# Substitutions in a minibinder against a Verrucomicrobiota metallopeptidase

The target was a metallopeptidase family protein from Verrucomicrobiota.

Target sequence: MRLPKYDWPKLERIAGTVVKACLDDLPDEIRDQAGKVTCLYRHYHPNAPHVDPEAMYMLGEYISYGEDSGSIDESGVIALYLGAIAWYCEDEDFVFEDEVQTTFLHELGHHFGWDEEEVEERGL

Starting binder sequence: SAIRELAEEVAEILEAYIEAGVSDELREEVIQKIREAKNGNPELRAELRKTQKGRQLLHFIFILIKYLEESNDEETLREYFRVLQKFIEEN

This is the structural model for those sequences.
Amino acid sequence: MRLPKYDWPKLERIAGTVVKACLDDLPDEIRDQAGKVTCLYRHYHPNAPHVDPEAMYMLGEYISYGEDSGSIDESGVIALYLGAIAWYCEDEDFVFEDEVQTTFLHELGHHFGWDEEEVEERGL
Amino acid sequence: SAIRELAEEVAEILEAYIEAGVSDELREEVIQKIREAKNGNPELRAELRKTQKGRQLLHFIFILIKYLEESNDEETLREYFRVLQKFIEEN
Repeated sequence: MRLPKYDWPKLERIAGTVVKACLDDLPDEIRDQAGKVTCLYRHYHPNAPHVDPEAMYMLGEYISYGEDSGSIDESGVIALYLGAIAWYCEDEDFVFEDEVQTTFLHELGHHFGWDEEEVEERGL
Repeated sequence: SAIRELAEEVAEILEAYIEAGVSDELREEVIQKIREAKNGNPELRAELRKTQKGRQLLHFIFILIKYLEESNDEETLREYFRVLQKFIEEN
């Protein structure tokens, strides 16, 4: 199966703008710590489509470099899989920017140690 | 849960197709059944759209449909079945 191709520089610029807006809108008490997270803009998960079919639907991922992912002082990486997000938006007729925001905030919740219920309570 | 409900329905359709021998003659019928499972219950679909896991399931089923439009390799379909089983087990 072939993965769709997109205008990657355009999607990356849009995603970067959305992520910056998300960070700027955070409460003051967590904004500085959220800014320590590195955001990577990838086309698709590296295992898609050949190694793991699960990788094809992954929209984002939080990667902790510390052993205690609940530590607010630890740096981490959020990967956004822009091709998967764009493809999902075409399928569901959603706005790309809205899904980038939703995916980013979901993964950011993992940086702060929020469990899935806490993330879902915030509509993420 | 909404996730389990949809994943079980699609998994049953896919399993029946695999057990029937993964024939080209049945492929279009299977695609139609999976589309109806995904899209035929607006309330279920709206509930699934509320969480990341539900959105991932909807997108995975779309990917399964796109695969079936062009291919029907049994090993690949068994991998997709395993993904559906993980959705069921986790939800």

All structures here were computed, and every statement about binding is a prediction drawn from those models rather than a measurement.

## The middle of helix 4 and the preceding loop

The first mutant, R55M, replaced an arginine on binder helix 4 that lay against target Y88 and formed a salt bridge with target E99. Predicted affinity fell sharply, and the starting design remained the baseline. The mutant could not be placed on the target with any confidence. Methionine is long but uncharged, so the lost pairing with E99 was a likely cause.

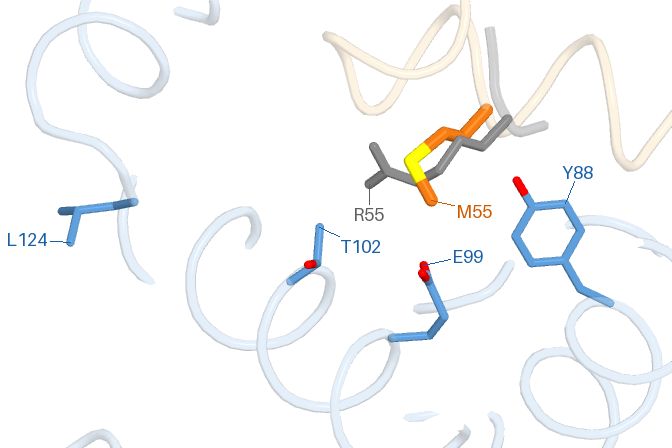
R55M, with the old side chain in gray, the new one in orange, and target Y88, E99, T102 and L124 in blue. Only one of the repeated predictions is pictured each time, with dashes for its possible hydrogen bonds; a bond that most other predictions lack is treated as absent in the text.

In the loop before that helix, T51D changed a threonine resting on target E120. Predicted affinity hardly moved, and the substitution was not kept. The aspartate had no stable partner, which suggested that the contact with E120 had contributed little.

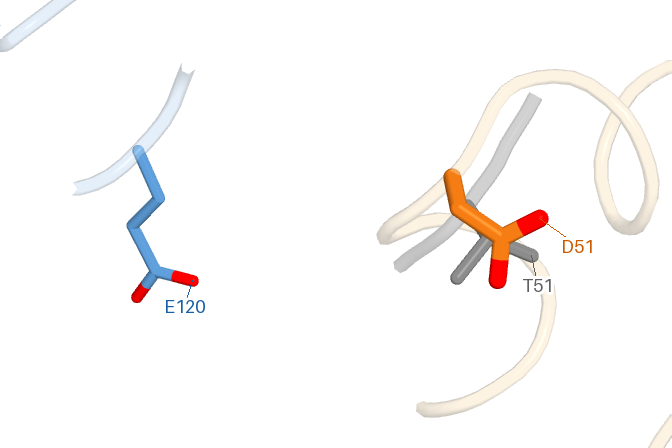
T51D beside target E120.

H59I replaced a histidine nestled among target Y57, W87 and Y88. The result was a large fall in predicted affinity. No reliable binding pose emerged, but a branched aliphatic side chain was probably a poor substitute for a flat, polar ring among these aromatics.

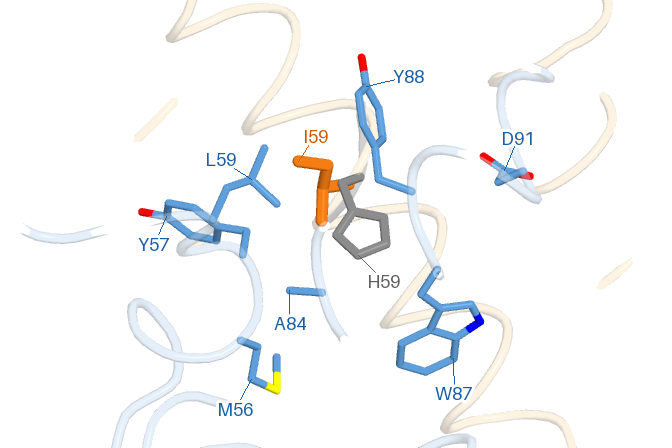
H59I among target residues including Y57, W87 and Y88.

Q56E+E79K altered a glutamine lying against target Y57 and a helix 5 glutamate that only grazed target P53. Predicted affinity rose, and this mutant became the baseline. Binder E56 kept the Y57 contact, reached target L59 and hydrogen-bonded to its backbone, while binder K79 settled against P53. A carboxylate is a good acceptor for a backbone amide, and lysine may have suited the acidic surroundings of P53, though this mutant alone could not separate the two effects.

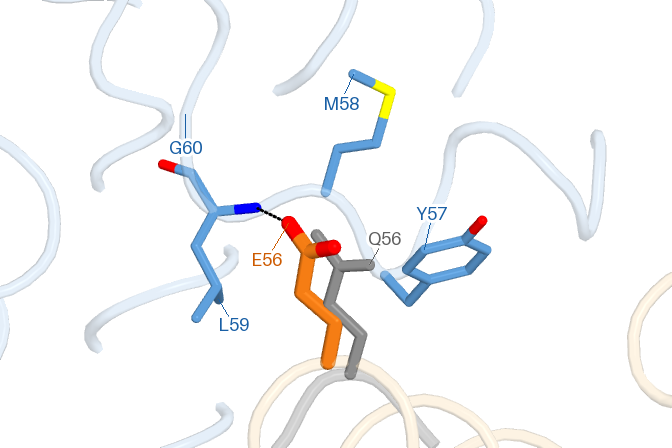
Q56E beside target Y57, M58, L59 and G60.

## Around target E92, W87 and P53

R49E+Y80I changed an arginine that held target E92 through packing, a salt bridge and a backbone hydrogen bond, along with a tyrosine touching target P53. Predicted affinity dropped steeply. Binder I80 still met P53, but binder E49 now put a negative charge close to E92. Repulsion where there had been attraction seemed the likelier source of the loss.

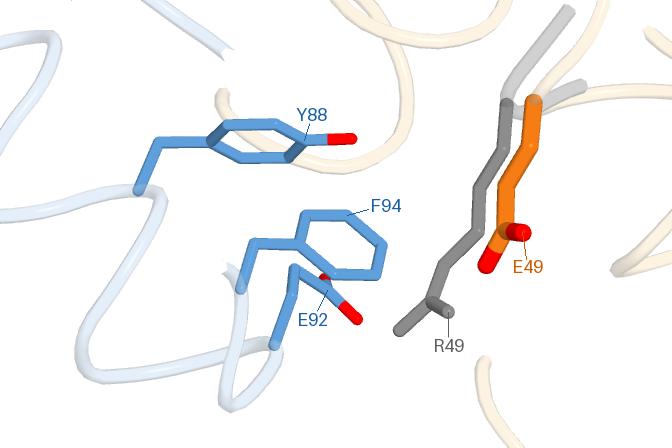
R49E with target Y88, E92 and F94.

F62L+Y80V shrank two binder aromatics, the first lying against target W87 and D91 and the second against target P53. Predicted affinity was about the same, so the baseline stood. Both smaller residues kept those contacts, and binder K66 gained one with W87. Neither position appeared to need a ring, and the tolerance of valine at 80 pointed further toward R49E as the trouble in the previous mutant.

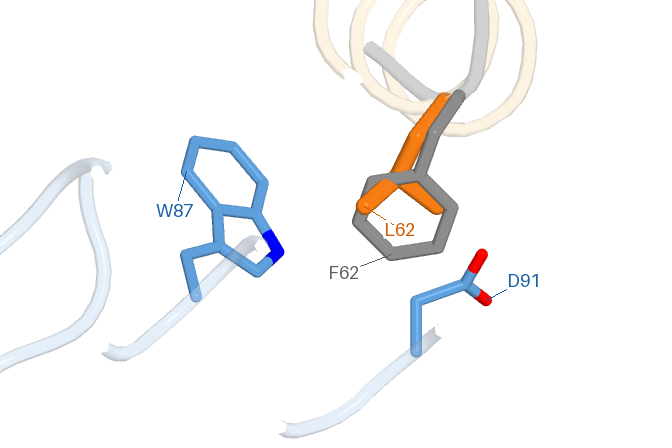
F62L next to target W87 and D91.

In K38Y+R49M, the binder gave up a lysine bridging to target D91 and E92, and the arginine that also held E92. Predicted affinity fell a long way, and the model offered no trustworthy pose. Removing two positive charges opposite an acidic patch was a plausible reason, although the share of each substitution was unknown.

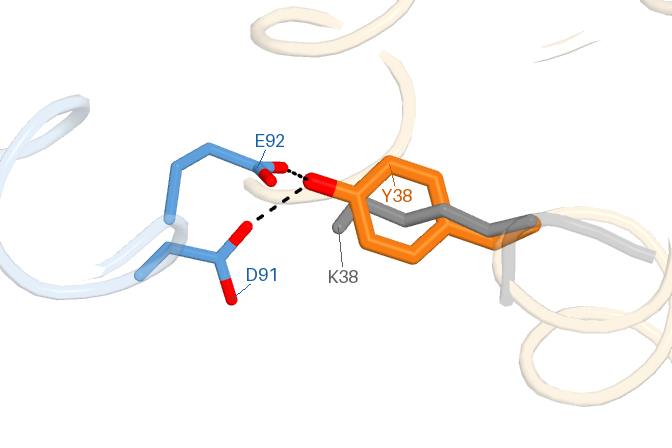
K38Y opposite target D91 and E92.

R45K+F60L exchanged an arginine paired with target E92 and a phenylalanine touching target P53 and Y57. Predicted affinity rose sharply, and both substitutions entered the baseline. Binder K45 kept the salt bridge and also lay against E92, while binder L60 touched only Y57. Nearby, binder R49 let go of E92, and binder R55 gained a contact with target L59 and hydrogen bonds to target T103 and the E99 backbone. The smaller side chains may have let helix 4 seat better around R55, but neither could be credited alone.

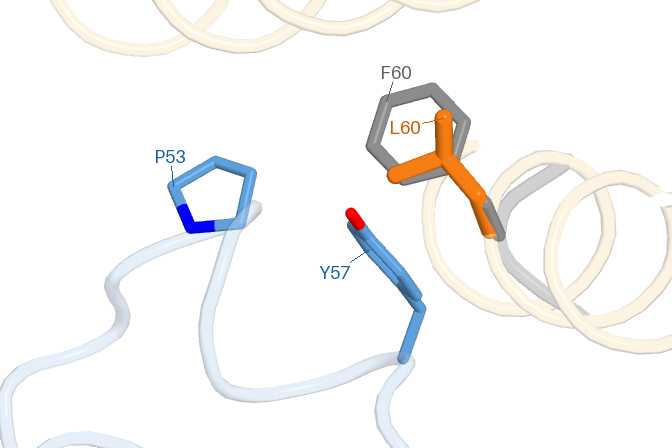
F60L with target P53 and Y57.

## Helix 4 against the target's 57–59 segment and aromatic cluster

E56Q restored the original glutamine where the glutamate had been touching target Y57 and L59 and hydrogen-bonding to the L59 backbone. Predicted affinity fell far below the baseline. Glutamine made the same contacts, so the local picture did not explain the loss. Elsewhere, binder R55 lost its hold on target L59 and the E99 backbone, hinting that the charge at 56 helped position its neighbor. This single change did show that the predictions favored the glutamate in its own right.

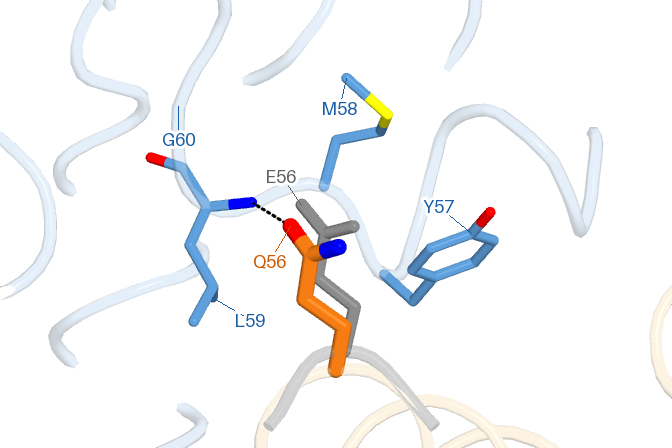
E56Q alongside the target segment from Y57 to G60.

K45Y+E56Y put tyrosines in place of the lysine paired with target E92 and the glutamate bound to target Y57 and L59. There was a steep fall in predicted affinity. Binder Y45 made a hydrogen bond to E92 instead of a salt bridge, and binder Y56 kept its packing but lost the backbone bond. Binder Q52 also lost contacts with target H106 and E107. Given the result of E56Q, removing the glutamate could have accounted for much of this.

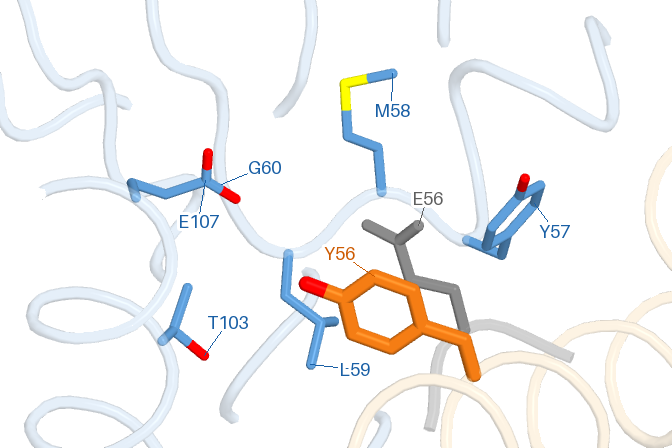
E56Y with target residues including Y57, L59, T103 and E107.

H59N+F87L changed the histidine among target Y57, W87 and Y88, which by now also hydrogen-bonded to the target A84 backbone, and a helix 5 phenylalanine resting on Y57. Predicted affinity fell heavily. Binder N59 still touched Y57 and Y88 and bonded to the Y57 backbone, but it reached neither W87 nor A84. Binder L87 made no lasting contact. Both replacements were probably too small to cover the target's aromatic surface, and either could have driven the loss.

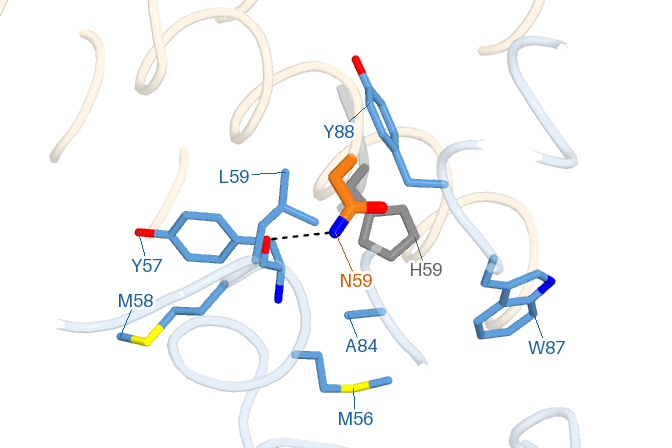
H59N amid target residues including Y57, A84, W87 and Y88.

R55A+L58Y involved an arginine that touched target L59, Y88 and T102 and bonded to target E99 and T103, plus a leucine that merely brushed Y88. Predicted affinity ended up much lower. The binder shifted on the target, with its A55 scarcely reaching Y88 and T102 and its Y58 only grazing Y88. As with R55M, the simplest reading was that nothing replaced the arginine's combination of reach, charge and hydrogen bonding.

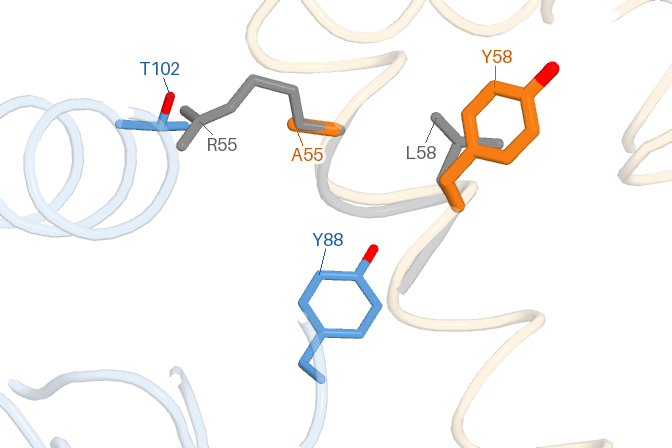
R55A+L58Y near target Y88 and T102, with the old binder laid onto the new pose.

F62S+F87L replaced two binder phenylalanines, one against target W87 and D91 and the other against target Y57. Predicted affinity fell by a wide margin. Binder S62 kept only the D91 contact, and binder L87 hardly reached Y57. Less cover for the two target rings was a likely cause, but F87L was never tried alone, so its part remained uncertain.

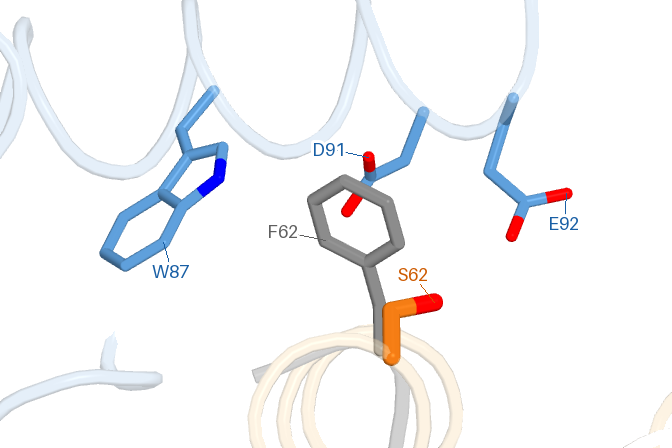
F62S near target W87, D91 and E92.

F62K placed a lysine at the same site over target W87 and D91. Predicted affinity rose, and the substitution joined the baseline. The lysine still lay along W87, while its amino group hydrogen-bonded to the backbone of target W87, Y88 and E90 and formed a salt bridge with target E92. It appeared to cap the end of a target helix, where exposed carbonyls welcome a positive charge. That would fit the series at this position: leucine preserved the tryptophan contact, serine lost it, and lysine preserved it while adding polar bonds.

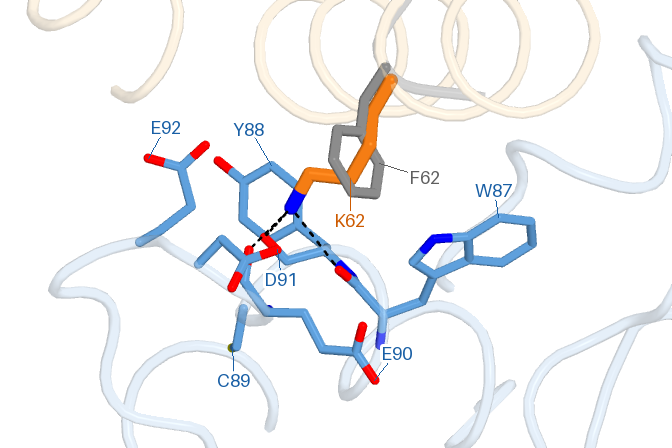
F62K with the target stretch from W87 to E92.

## Helix 3 and the start of helix 4

R49F+Q52T altered an arginine that now lay on target F94 and paired with target E99, and a glutamine that touched target H106 and hydrogen-bonded to target E107. Predicted affinity fell sharply. Binder F49 rested against target E92 and F94, and binder T52 still met H106, but both polar links were gone. Binder R55 also lost its contact with target L59 and its hydrogen bonds to target T103 and the E99 backbone. Packing alone seemed unable to make up for these losses.

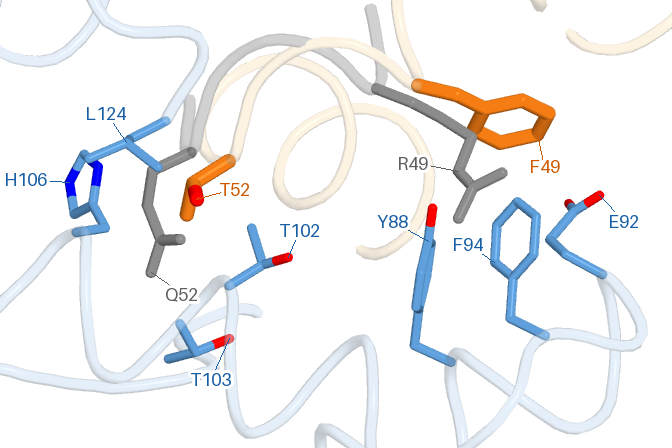
R49F+Q52T with target residues including E92, F94, T103 and H106.

T51H revisited the loop threonine, which by then only skimmed target E120. Predicted affinity was essentially unchanged, and the threonine stayed. Histidine made equally little contact, agreeing with T51D that this position was probably peripheral.

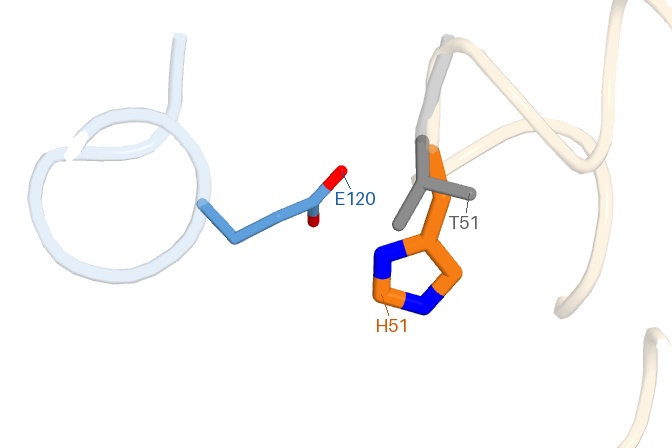
T51H near target E120.

K45Q removed the charge of a lysine salt-bridged to target E92. Predicted affinity held steady, and the baseline kept its lysine. The glutamine barely reached E92, so this bridge appeared dispensable, perhaps because binder K38 and K62 also paired with that glutamate.

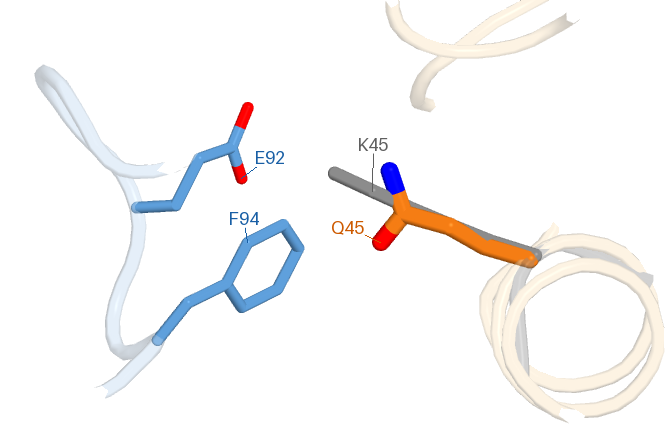
K45Q beside target E92 and F94.

R49E+Q52R reversed the charge of the arginine facing target F94 and E99, and replaced the glutamine at target H106 and E107. A large drop in predicted affinity followed. Binder R52 kept the H106 contact and formed a salt bridge with E107, but binder E49 retained only F94, and binder R55 lost contacts with target L59, T102 and the E99 backbone. The charge reversal was the likelier culprit, given the earlier mutant containing R49E, although a cost from Q52R could not be excluded.

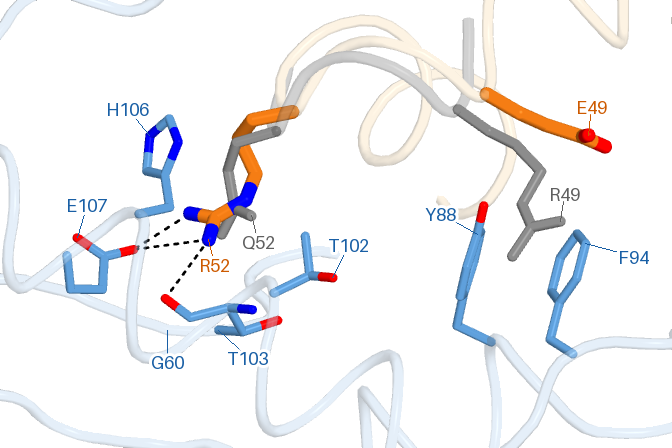
R49E+Q52R with target residues including F94, T102, H106 and E107.

## Helix 5 against target E54

V83E introduced a glutamate where a valine had rested on target E54 and Y57. Predicted affinity stayed level, and the substitution was not carried forward. Binder E83 touched target P53, E54 and Y57 and hydrogen-bonded to Y57, but it also sat near the negative charges of target D52 and E54. Binder E56 meanwhile lost its bond to the target L59 backbone. The gains and losses may have canceled.

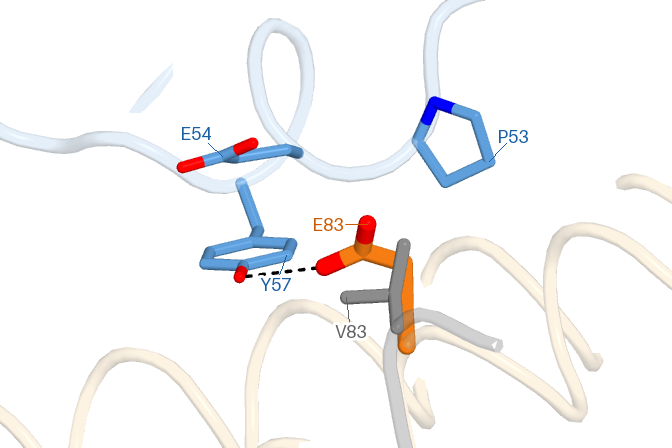
V83E with target P53, E54 and Y57.

## What the target wants from a binder

The best design overall carried R45K+Q56E+F60L+F62K+E79K. Its interface was modeled with confidence, and its predicted affinity was far above that of the starting design.

Final binder sequence: SAIRELAEEVAEILEAYIEAGVSDELREEVIQKIREAKNGNPELKAELRKTQKGRELLHLIKILIKYLEESNDEETLRKYFRVLQKFIEEN

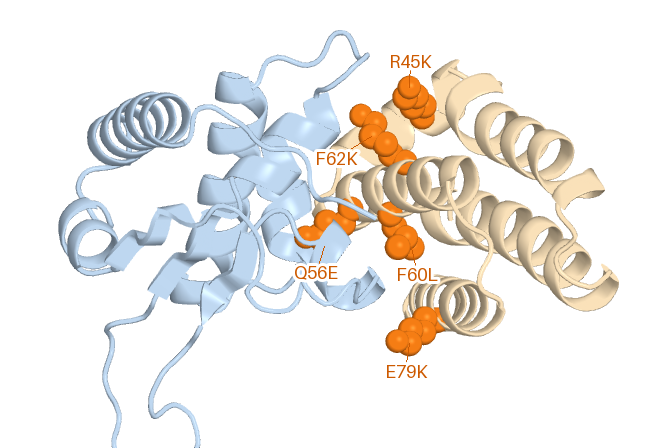
The final complex, with the target in pale blue, the binder in pale orange and the side chains that differ from the start as orange spheres.

The predictions favored an interface centered on binder helix 4. They called for arginine at 55 to reach target E99 and T103, glutamate at 56 beside the target L59 backbone, and histidine at 59 among target Y57, W87 and Y88. At binder position 62 they preferred lysine, long enough to lie along the tryptophan and charged to meet the backbone carbonyls and target E92. Leucine at 60 was favored together with lysine at 45, though their contributions were never separated.

Around that core, the predictions favored positive charge facing the target's acidic residues. Every mutant that removed binder R49 had much lower predicted affinity, as did those that replaced binder K38, Q52 or F87. Each of these came with a second substitution, so keeping them is prudent rather than individually established. Binder positions 51, 80 and 83 tolerated some change, as did 45 once K62 was present.

The changes the predictions argued against were neutralizing binder 55 or 56, putting an acid at 49, replacing the ring at 59, and shortening side chains until they no longer reached target Y57 or W87.